A glutamate projected from a helix near the N terminus of the target, hydrogenase maturation factor HypA from Alphaproteobacteria, and faced the heavy-chain loops of a designed antibody Fv. All structures, and all gains, losses and neutral effects, were estimated by computation rather than measured.

Target sequence: MHELTICANLIELLDGERRRRGFRTVKRLRLEIGRFSCLDPEALRFAFEISSRDTFLHAAALEIERPPGRATCLDCGAAVEVESRLDACPHCGGVRLDPTGGDRMRLIEMEVR

Starting Fv, the first baseline: VH: EVKLLESGPGLVAPSESLSITCTISGFSLTYSVISWIRQPPGKGLEWLGVIINKRYSAFNSLFKSRLSITRDNSKSQVFLEMDSLQTDDTAMYYCAKSDVLIEGTYWGQGTSVTVSS VL: EIVMTQSPKFMSTSIGDRVNITCKATQNVGLWLTWYQQKPGQSPQALIFLASQRATGVPARFTGSGSGTDFTLTINNVKSEDLADYFCLQSGSDVSTFGSGTKLEIK

Computed backbone of the complex, before any changes:
């Protein structure tokens, strides 16, 4: 499962931050998962719950923000925001959207103890 | 400095098993994701599998029935086992540290395995 | 299984040229694509991760673009040290897949 790999890499990154900054546990994480990122937020929550259970992240609250997908419509040229890669252009109804953003996963903030 | 070093048998007889050890240094294995890749002589790269944590691994479907990947965090070692080797399993075998969030991967130098009678 | 179609298979080019290498995935892999360079006799080295982010120490003349299913590695101002094989790797699922590779030769 791709989400398990991502969670493992996230935990490794945060463990590095824990060693550098000296905090003991994490209370809350806020992630950005763009609508175009190919990540399922609910699958990621499940993977995080499993992966974090025996770590310094045990019981950390996971908050997920979903910025819209950004694209240029290849039929009308408009810059658009959509919820899904399957959405039609809201200006012209065209289906050829060239993604320009909303495709990243980022750690927005972390609350520690 | 991140380093990975593969150590294997060099030569394996057909139908026998392969065991390769990946020894890591410069990072903690505890939360690391380690992949195995091979490259037959003069050919492209073949992804074999990954160990993500103490309970989860994933394998290329072509090799899944013959592969096992395990780890010993206290020794900083990851192990690849492959059964029923044939001559087309001759390749350079690599372990790699996978990180899809910050930076691509770090590769070992590889260990050559020849399957021959 | 996600199949990665990489092209071209071989390319012969001159110093100073611009080179494009493409990978196409059978399924949406988002940004989860890595480009590797393998110089003769060496292990592969990461050039580009997350489709467009240069790995540490990689010259700016290497750029990556694309998302979803279509990805391009561009080498601007090719230099003699760029003689290598190039591979893409998708990590959009827990089973990763390499492209078949591109051999770049310098005239």
């Amino acid at each position: 499962m791709h989400e398990l790999t991502i969670c493992a890499n996230l935990i490794e990154l945060l463990d590095g931050e824990r060693r550098r900054r000296g905090f003991r546990t994490v209370k809350r994480l806020r992630l950005e998962i763009g609508r175009f990122s190919c990540l399922d937020p609910e699958a990621l929550r499940f993977a995080f719950e499993i992966s974090s259970r025996d770590t310094f992240l045990h019981a950390a609250a996971l908050e997920i923000e979903r910025p819209p997908g950004r694209a240029t419509c290849l039929d009308c040229g408009a810059a658009v925001e959509v919820e899904s890669r399957l959405d039609a252009c809201p200006h012209c109804g065209g289906v050829r959207l060239d993604p320009t953003g909303g495709d990243r996963m980022r750690l927005i903030e972390m609350e520690v103890r | 400095e991140v380093k990975l070093l593969e150590s294997g048998p060099g030569l394996v007889a057909p139908s026998e098993s392969l065991s390769i050890t990946c020894t890591i240094s410069g990072f903690s294995l505890t939360y690391s994701v380690i992949s195995w890749i091979r490259q037959p002589p003069g050919k492209g790269l073949e992804w074999l599998g990954v160990i993500i944590n103490k309970r989860y691994s994933a394998f290329n479907s072509l090799f899944k029935s013959r592969l096992s990947i395990t780890r010993d965090n206290s020794k900083s070692q990851v192990f690849l086992e492959m059964d029923s080797l044939q001559t087309d399993d001759t390749a350079m075998y690599y372990c790699a540290k996978s990180d899809v969030l910050i930076e691509g991967t770090y590769w070992g130098q590889g260990t050559s395995v020849t399957v021959s009678s | 299984e996600i199949v990665m179609t990489q092209s071209p298979k071989f390319m012969s080019t001159s110093i100073g040229d611009r080179v494009n290498i493409t990978c196409k995935a059978t399924q949406n892999v988002g940004l989860w694509l890595t480009w590797y360079q393998q110089k003769p006799g060496q292990s592969p080295q990461a050039l580009i991760f997350l489709a467009s982010q240069r790995a540490t120490g990689v010259p700016a003349r290497f750029t990556g673009s694309g998302s979803g299913t279509d990805f391009t590695l561009t080498i601007n101002n090719v230099k003699s040290e760029d003689l290598a094989d190039y591979f893409c790797l998708q990590s959009g699922s827990d089973v990763s897949t390499f492209g078949s590779g591109t051999k770049l030769e310098i005239k």

Numbering was sequential along each chain. Antibody residues are marked heavy or light, and all others belong to HypA.

## Mutant 1

Heavy Y31R/Y56H replaced two tyrosines, the first lying against Ile11, Glu12, Asp15 and Thr55, the second against Leu4. Predicted binding was greatly reduced, and no reliable complex emerged. Lost tyrosine packing was a plausible cause.

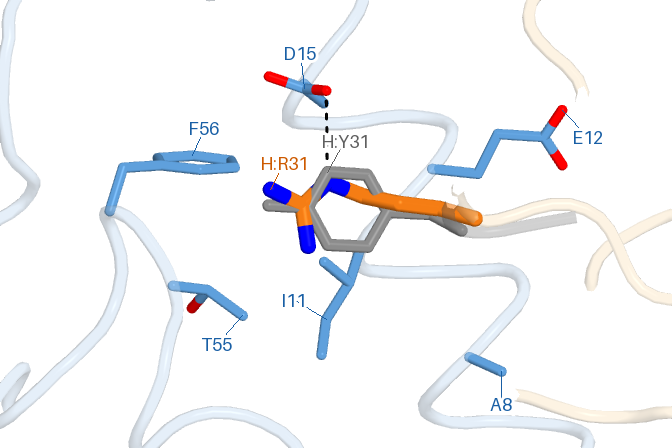
Heavy Y31R beside Ile11, Glu12, Asp15 and Thr55, with the old side chain gray, the new one orange and target residues blue. The close-ups each come from a single predicted structure, whose polar contacts are dashed; the text counts only contacts that most of the models share.

## Mutant 2

Heavy S28F/S32L exchanged a serine that grazed Glu12 and Arg19 and another that hydrogen-bonded to Glu12. The mutant severely underperformed in silico. Its placement was uncertain, but bulky hydrophobic groups may have suited this charged patch poorly.

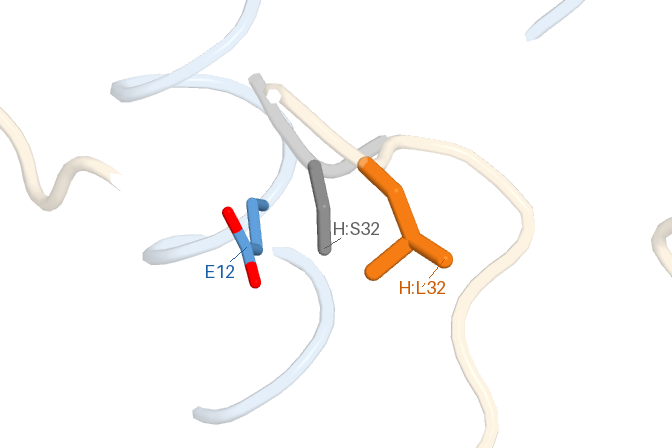
Heavy S32L beside Glu12.

## Mutant 3

Heavy I52L altered a contact with Leu4 and Thr5, and light V29Y a marginal one with Cys38. The pair was predicted to impair binding. Heavy Leu52 kept both partners and added Ala8, heavy Leu101 gained Met105, and light Tyr29 made no consistent contact. These changes did not readily explain the decline.

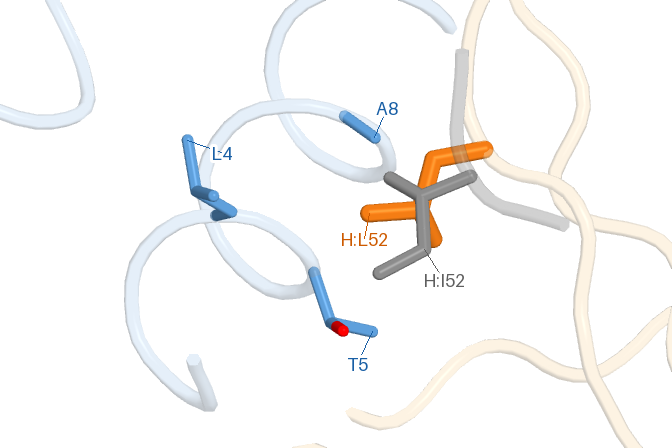
Heavy I52L with Leu4, Thr5 and Ala8.

## Mutant 4

Heavy S98G/D99R replaced a serine whose backbone hydrogen-bonded to Asn9 and an aspartate close to the like-charged Glu12. The swaps were expected to hurt greatly, and left no dependable binding mode. Glycine may have loosened CDR-H3, or arginine may have been too large despite its complementary charge.

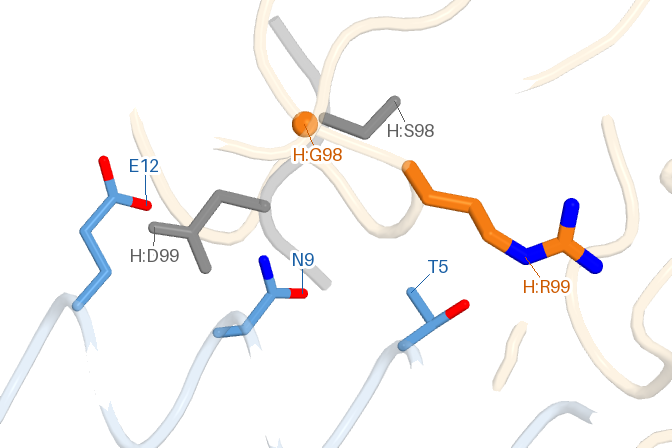
Heavy S98G/D99R laid onto the earlier design's pose, near Thr5, Asn9 and Glu12.

## Mutant 5

Heavy Y31D changed the ring beside Glu12 and Asp15, while light G92M changed a glycine whose backbone bonded to His2. This mutant was expected to be a far weaker binder and could not be placed reliably. A carboxylate near two target acids probably introduced repulsion, although the methionine may also have contributed.

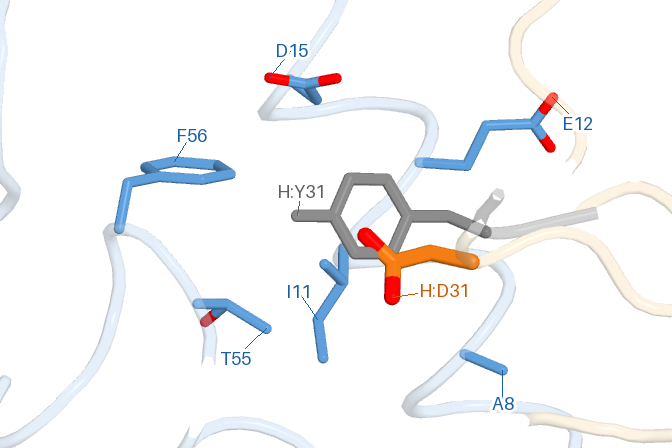
Heavy Y31D with Ile11, Glu12, Asp15 and Thr55.

## Mutant 6

Heavy Y31D, at the same helix contact, was next paired with heavy I102V, which shortened a side chain resting on Leu13. Predicted binding was sharply reduced, with no well-defined complex. The recurrence cast suspicion on the shared swap without isolating it.

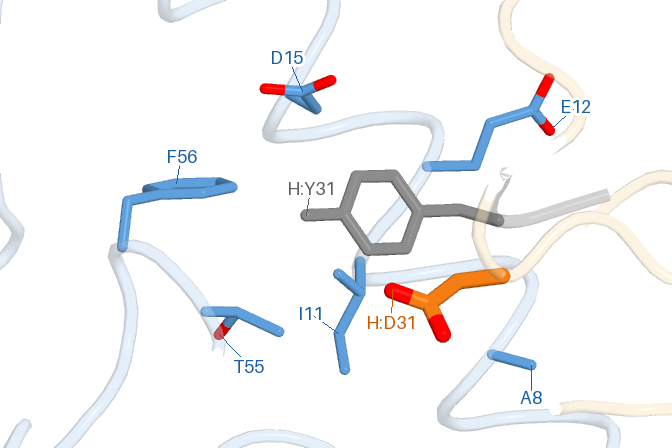
Heavy Y31D facing Glu12, Asp15 and their neighbors.

## Mutant 7

Heavy F27S and light Q53E changed residues that only brushed Glu12 and Arg104, respectively. Together they were predicted to impair binding severely, and the Fv's position became uncertain. Such faint contacts explained little, though the phenylalanine might have supported the shape of CDR-H1.

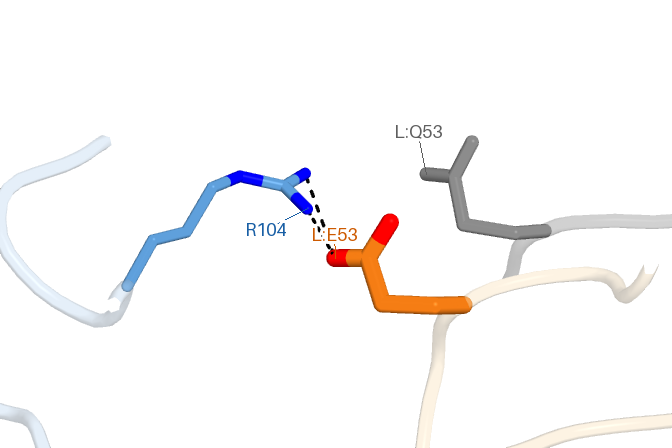
Light Q53E beside Arg104.

## Mutant 8

Heavy S32A/D99N removed a hydroxyl bonded to Glu12 and converted the carboxylate near that glutamate into an amide. The mutant outperformed the starting Fv in silico, and both swaps entered the baseline.

Heavy Asn99 lay against Asn9 and hydrogen-bonded to its backbone and to Glu12. Heavy Ala32 scarcely reached Glu12, and light Asp94 gained a bond to the His2 backbone. The amide probably turned repulsion into hydrogen bonding with little change in size, although neither swap was tested alone.

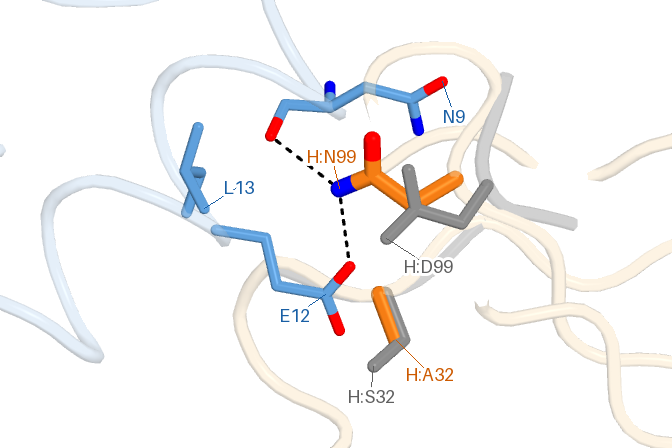
Heavy S32A/D99N with Asn9, Glu12 and Leu13.

## Mutant 9

Heavy F27Y/N99Y put tyrosines in place of the phenylalanine skirting Glu12 and the asparagine bridging Asn9 and Glu12. It was expected to be a weaker binder than the new baseline. Both tyrosines touched and hydrogen-bonded to Glu12, and neighboring CDR-H3 residues gained contacts with Thr5 and Ile6. Losing the link from heavy position 99 to Asn9 may have outweighed these additions.

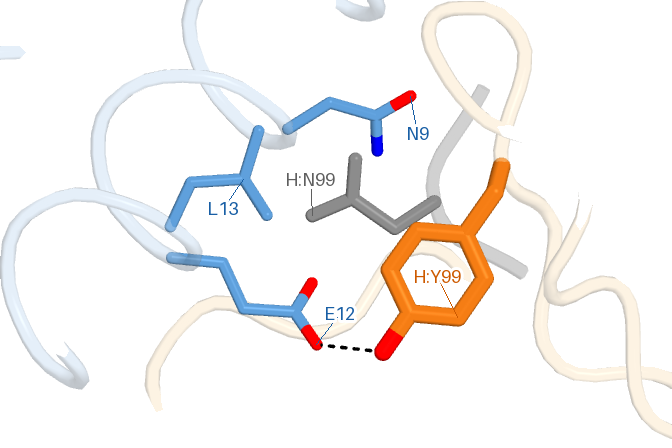
Heavy N99Y with Asn9, Glu12 and Leu13.

## Mutant 10

Heavy Y31D/N53D replaced the tyrosine spanning Ile11, Glu12, Asp15, Thr55 and now Phe56, along with an asparagine lacking a stable partner. The mutant underperformed by a wide margin in silico and had no trustworthy pose. Lost packing and added negative charge near an acidic surface were again likely factors.

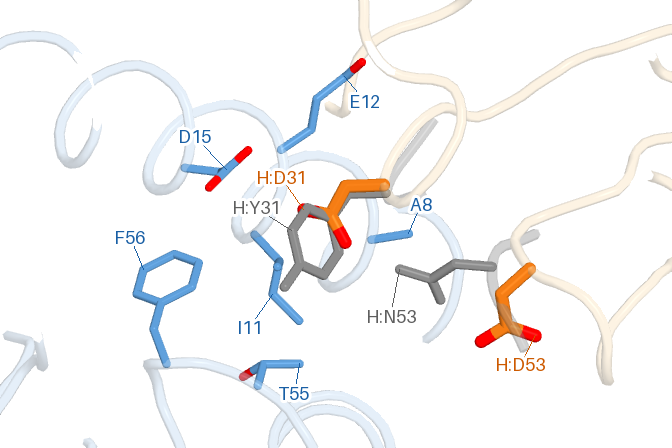
Heavy Y31D/N53D laid onto the earlier design's pose, with Ile11, Glu12, Asp15, Thr55 and Phe56.

## Mutant 11

Light V29L/S93R altered residues in glancing contact with Cys38 and His2, respectively. Predicted binding was essentially unchanged, and the baseline was kept. Both contacts stayed marginal, suggesting that these peripheral positions could accommodate the swaps without benefiting.

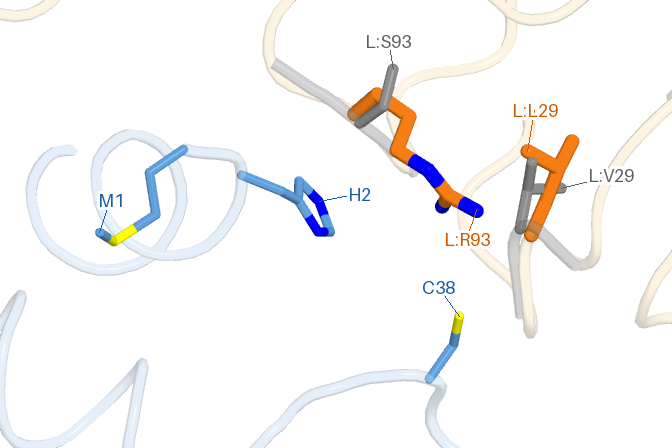
Light V29L/S93R near Met1, His2 and Cys38.

## Mutant 12

Heavy Y31M replaced the ring on the patch around Ile11 and Phe56, and light G92D replaced a glycine now just touching His2 and Cys38. The combination was expected to hurt substantially.

Heavy Met31 retained all the tyrosine's partners, and the light Asp92 backbone bonded to His2. Contacts appeared elsewhere with Leu13 and Thr5, but light Trp32 lost its bond to the Ser37 backbone and light Ser91 its bond to His2. Flexible methionine may have packed less effectively than a ring, or aspartate may have disturbed the light-chain loops.

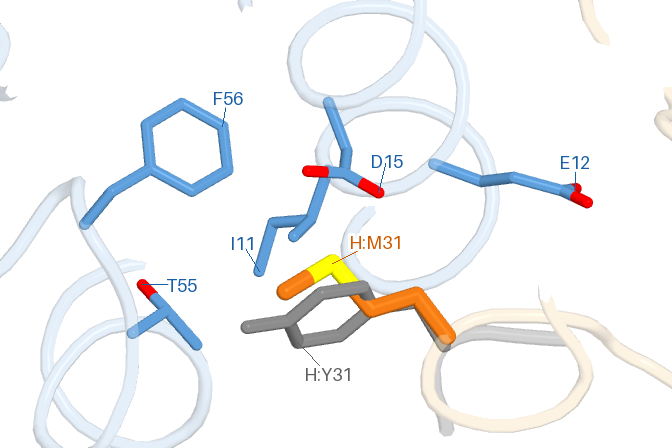
Heavy Y31M with Ile11, Glu12, Asp15, Thr55 and Phe56.

## Mutant 13

Heavy N99S shortened the residue bonded to Asn9 and Glu12, while light G92H enlarged the glycine near His2 and Cys38. Predicted binding was reduced. Heavy Ser99 only grazed Asn9, probably being too short to bridge to Glu12. Light His92 made backbone-to-backbone bonds with Met1 and His2, but light Asp94 lost its own bonds to both, so one attachment apparently replaced another.

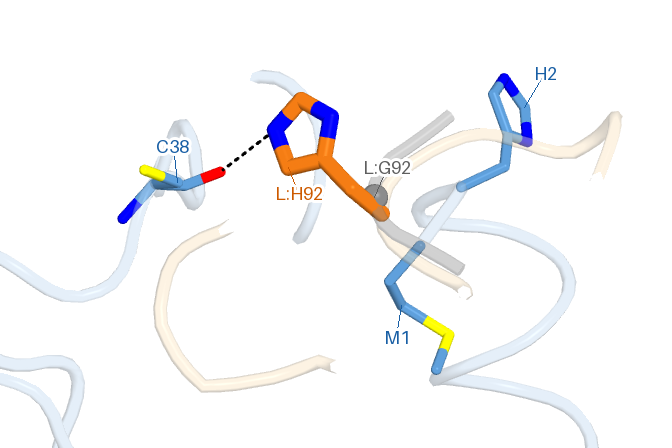
Light G92H with Met1, His2 and Cys38.

## Mutant 14

Heavy I102N changed a hydrophobic contact with Leu13, and light S91G changed a residue bonded through its backbone to His2. The mutant roughly matched the baseline in silico and was not carried forward. Light Gly91 kept the bond, which needed no side chain. Heavy Asn102 hardly reached Leu13, suggesting that the isoleucine's contact mattered little.

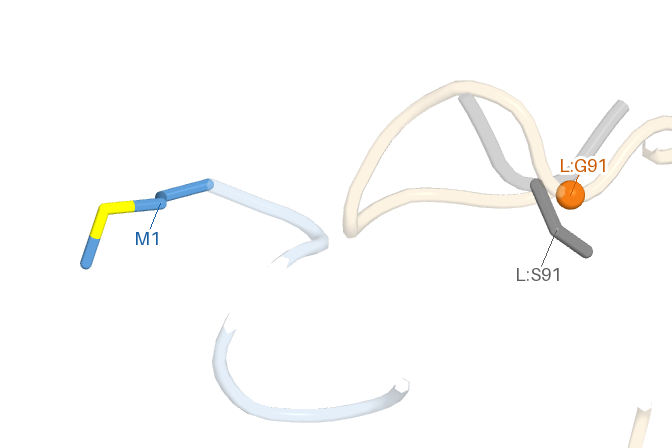
Light S91G beside Met1.

## Mutant 15

Heavy G104S replaced a glycine with no persistent target contact, and light G30K replaced one skimming Phe36, Ser37, Cys38 and Arg85. The swaps were predicted to improve binding, and both joined the baseline.

Light Lys30 rested on Cys38, whereas heavy Ser104 still had no steady partner. Heavy Ser28 gained a hydrogen bond to Arg19, heavy Val33 met Thr5, and heavy Asn99 reached Leu13. Light Leu31 left Asp103, and light Trp32 lost its Ser37 bond. The lysine's packing or a small shift of the loops may have helped, but the two swaps could not be credited separately.

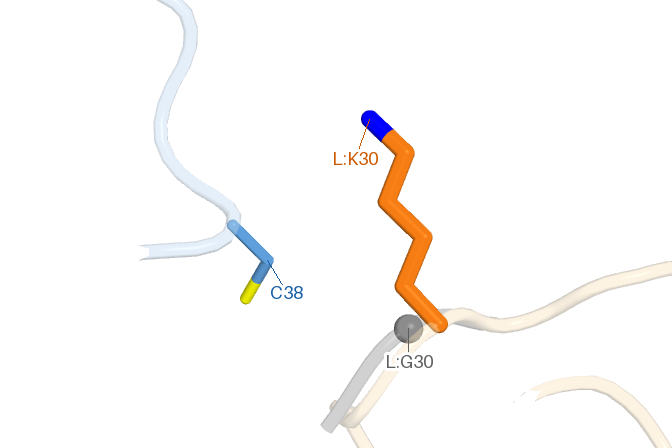
Light G30K beside Cys38, with the old binder laid onto the new pose.

## The resulting design

The best design was mutant 15, carrying heavy S32A/D99N/G104S and light G30K. It was expected to be a much stronger binder than the starting Fv, and its interface was modelled with confidence.

Final sequence: VH: EVKLLESGPGLVAPSESLSITCTISGFSLTYAVISWIRQPPGKGLEWLGVIINKRYSAFNSLFKSRLSITRDNSKSQVFLEMDSLQTDDTAMYYCAKSNVLIESTYWGQGTSVTVSS VL: EIVMTQSPKFMSTSIGDRVNITCKATQNVKLWLTWYQQKPGQSPQALIFLASQRATGVPARFTGSGSGTDFTLTINNVKSEDLADYFCLQSGSDVSTFGSGTKLEIK

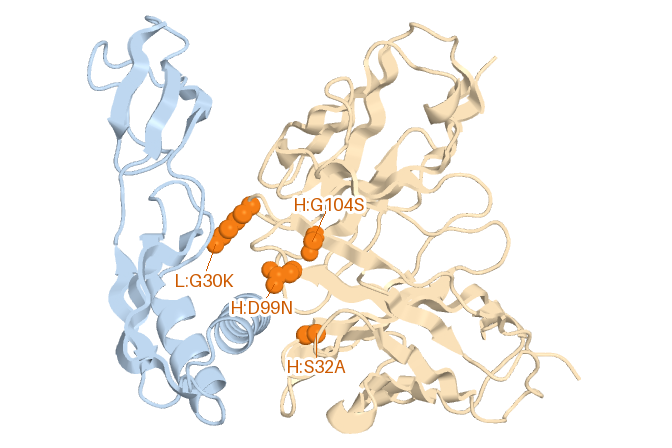
The final complex, with HypA pale blue, the Fv pale orange and side chains differing from the start as orange spheres.

The predictions favored a heavy chain fitted closely to the helix bearing Asn9 and Glu12. Heavy Lys97 supplied a salt bridge to Glu12, the backbones of heavy Ser98 and Val100 bonded to Asn9, and a compact neutral amide at heavy position 99 linked both target residues. Aromatic or aliphatic groups surrounded this polar center: heavy Tyr31 over Ile11 and Phe56, heavy Ile52 and Tyr56 on Leu4, and heavy Leu101 against Leu10, Leu13 and Met105. Acidic heavy Glu103 and polar light Gln53 engaged Arg104.

On the light chain, the preferred model placed aromatic Trp32 among the target's His2, Ile6, Cys38 and Leu39, with the long side chain of light Lys30 on Cys38 and light Asp94 bonded to the N-terminal backbone.

The predictions disfavored mutants that replaced heavy Tyr31 or Phe27, enlarged light Gly92, added hydrophobic bulk at heavy positions 28 and 32, or put arginine, tyrosine or serine at heavy position 99. Because every mutant carried two swaps, these preferences for individual positions remained inferences.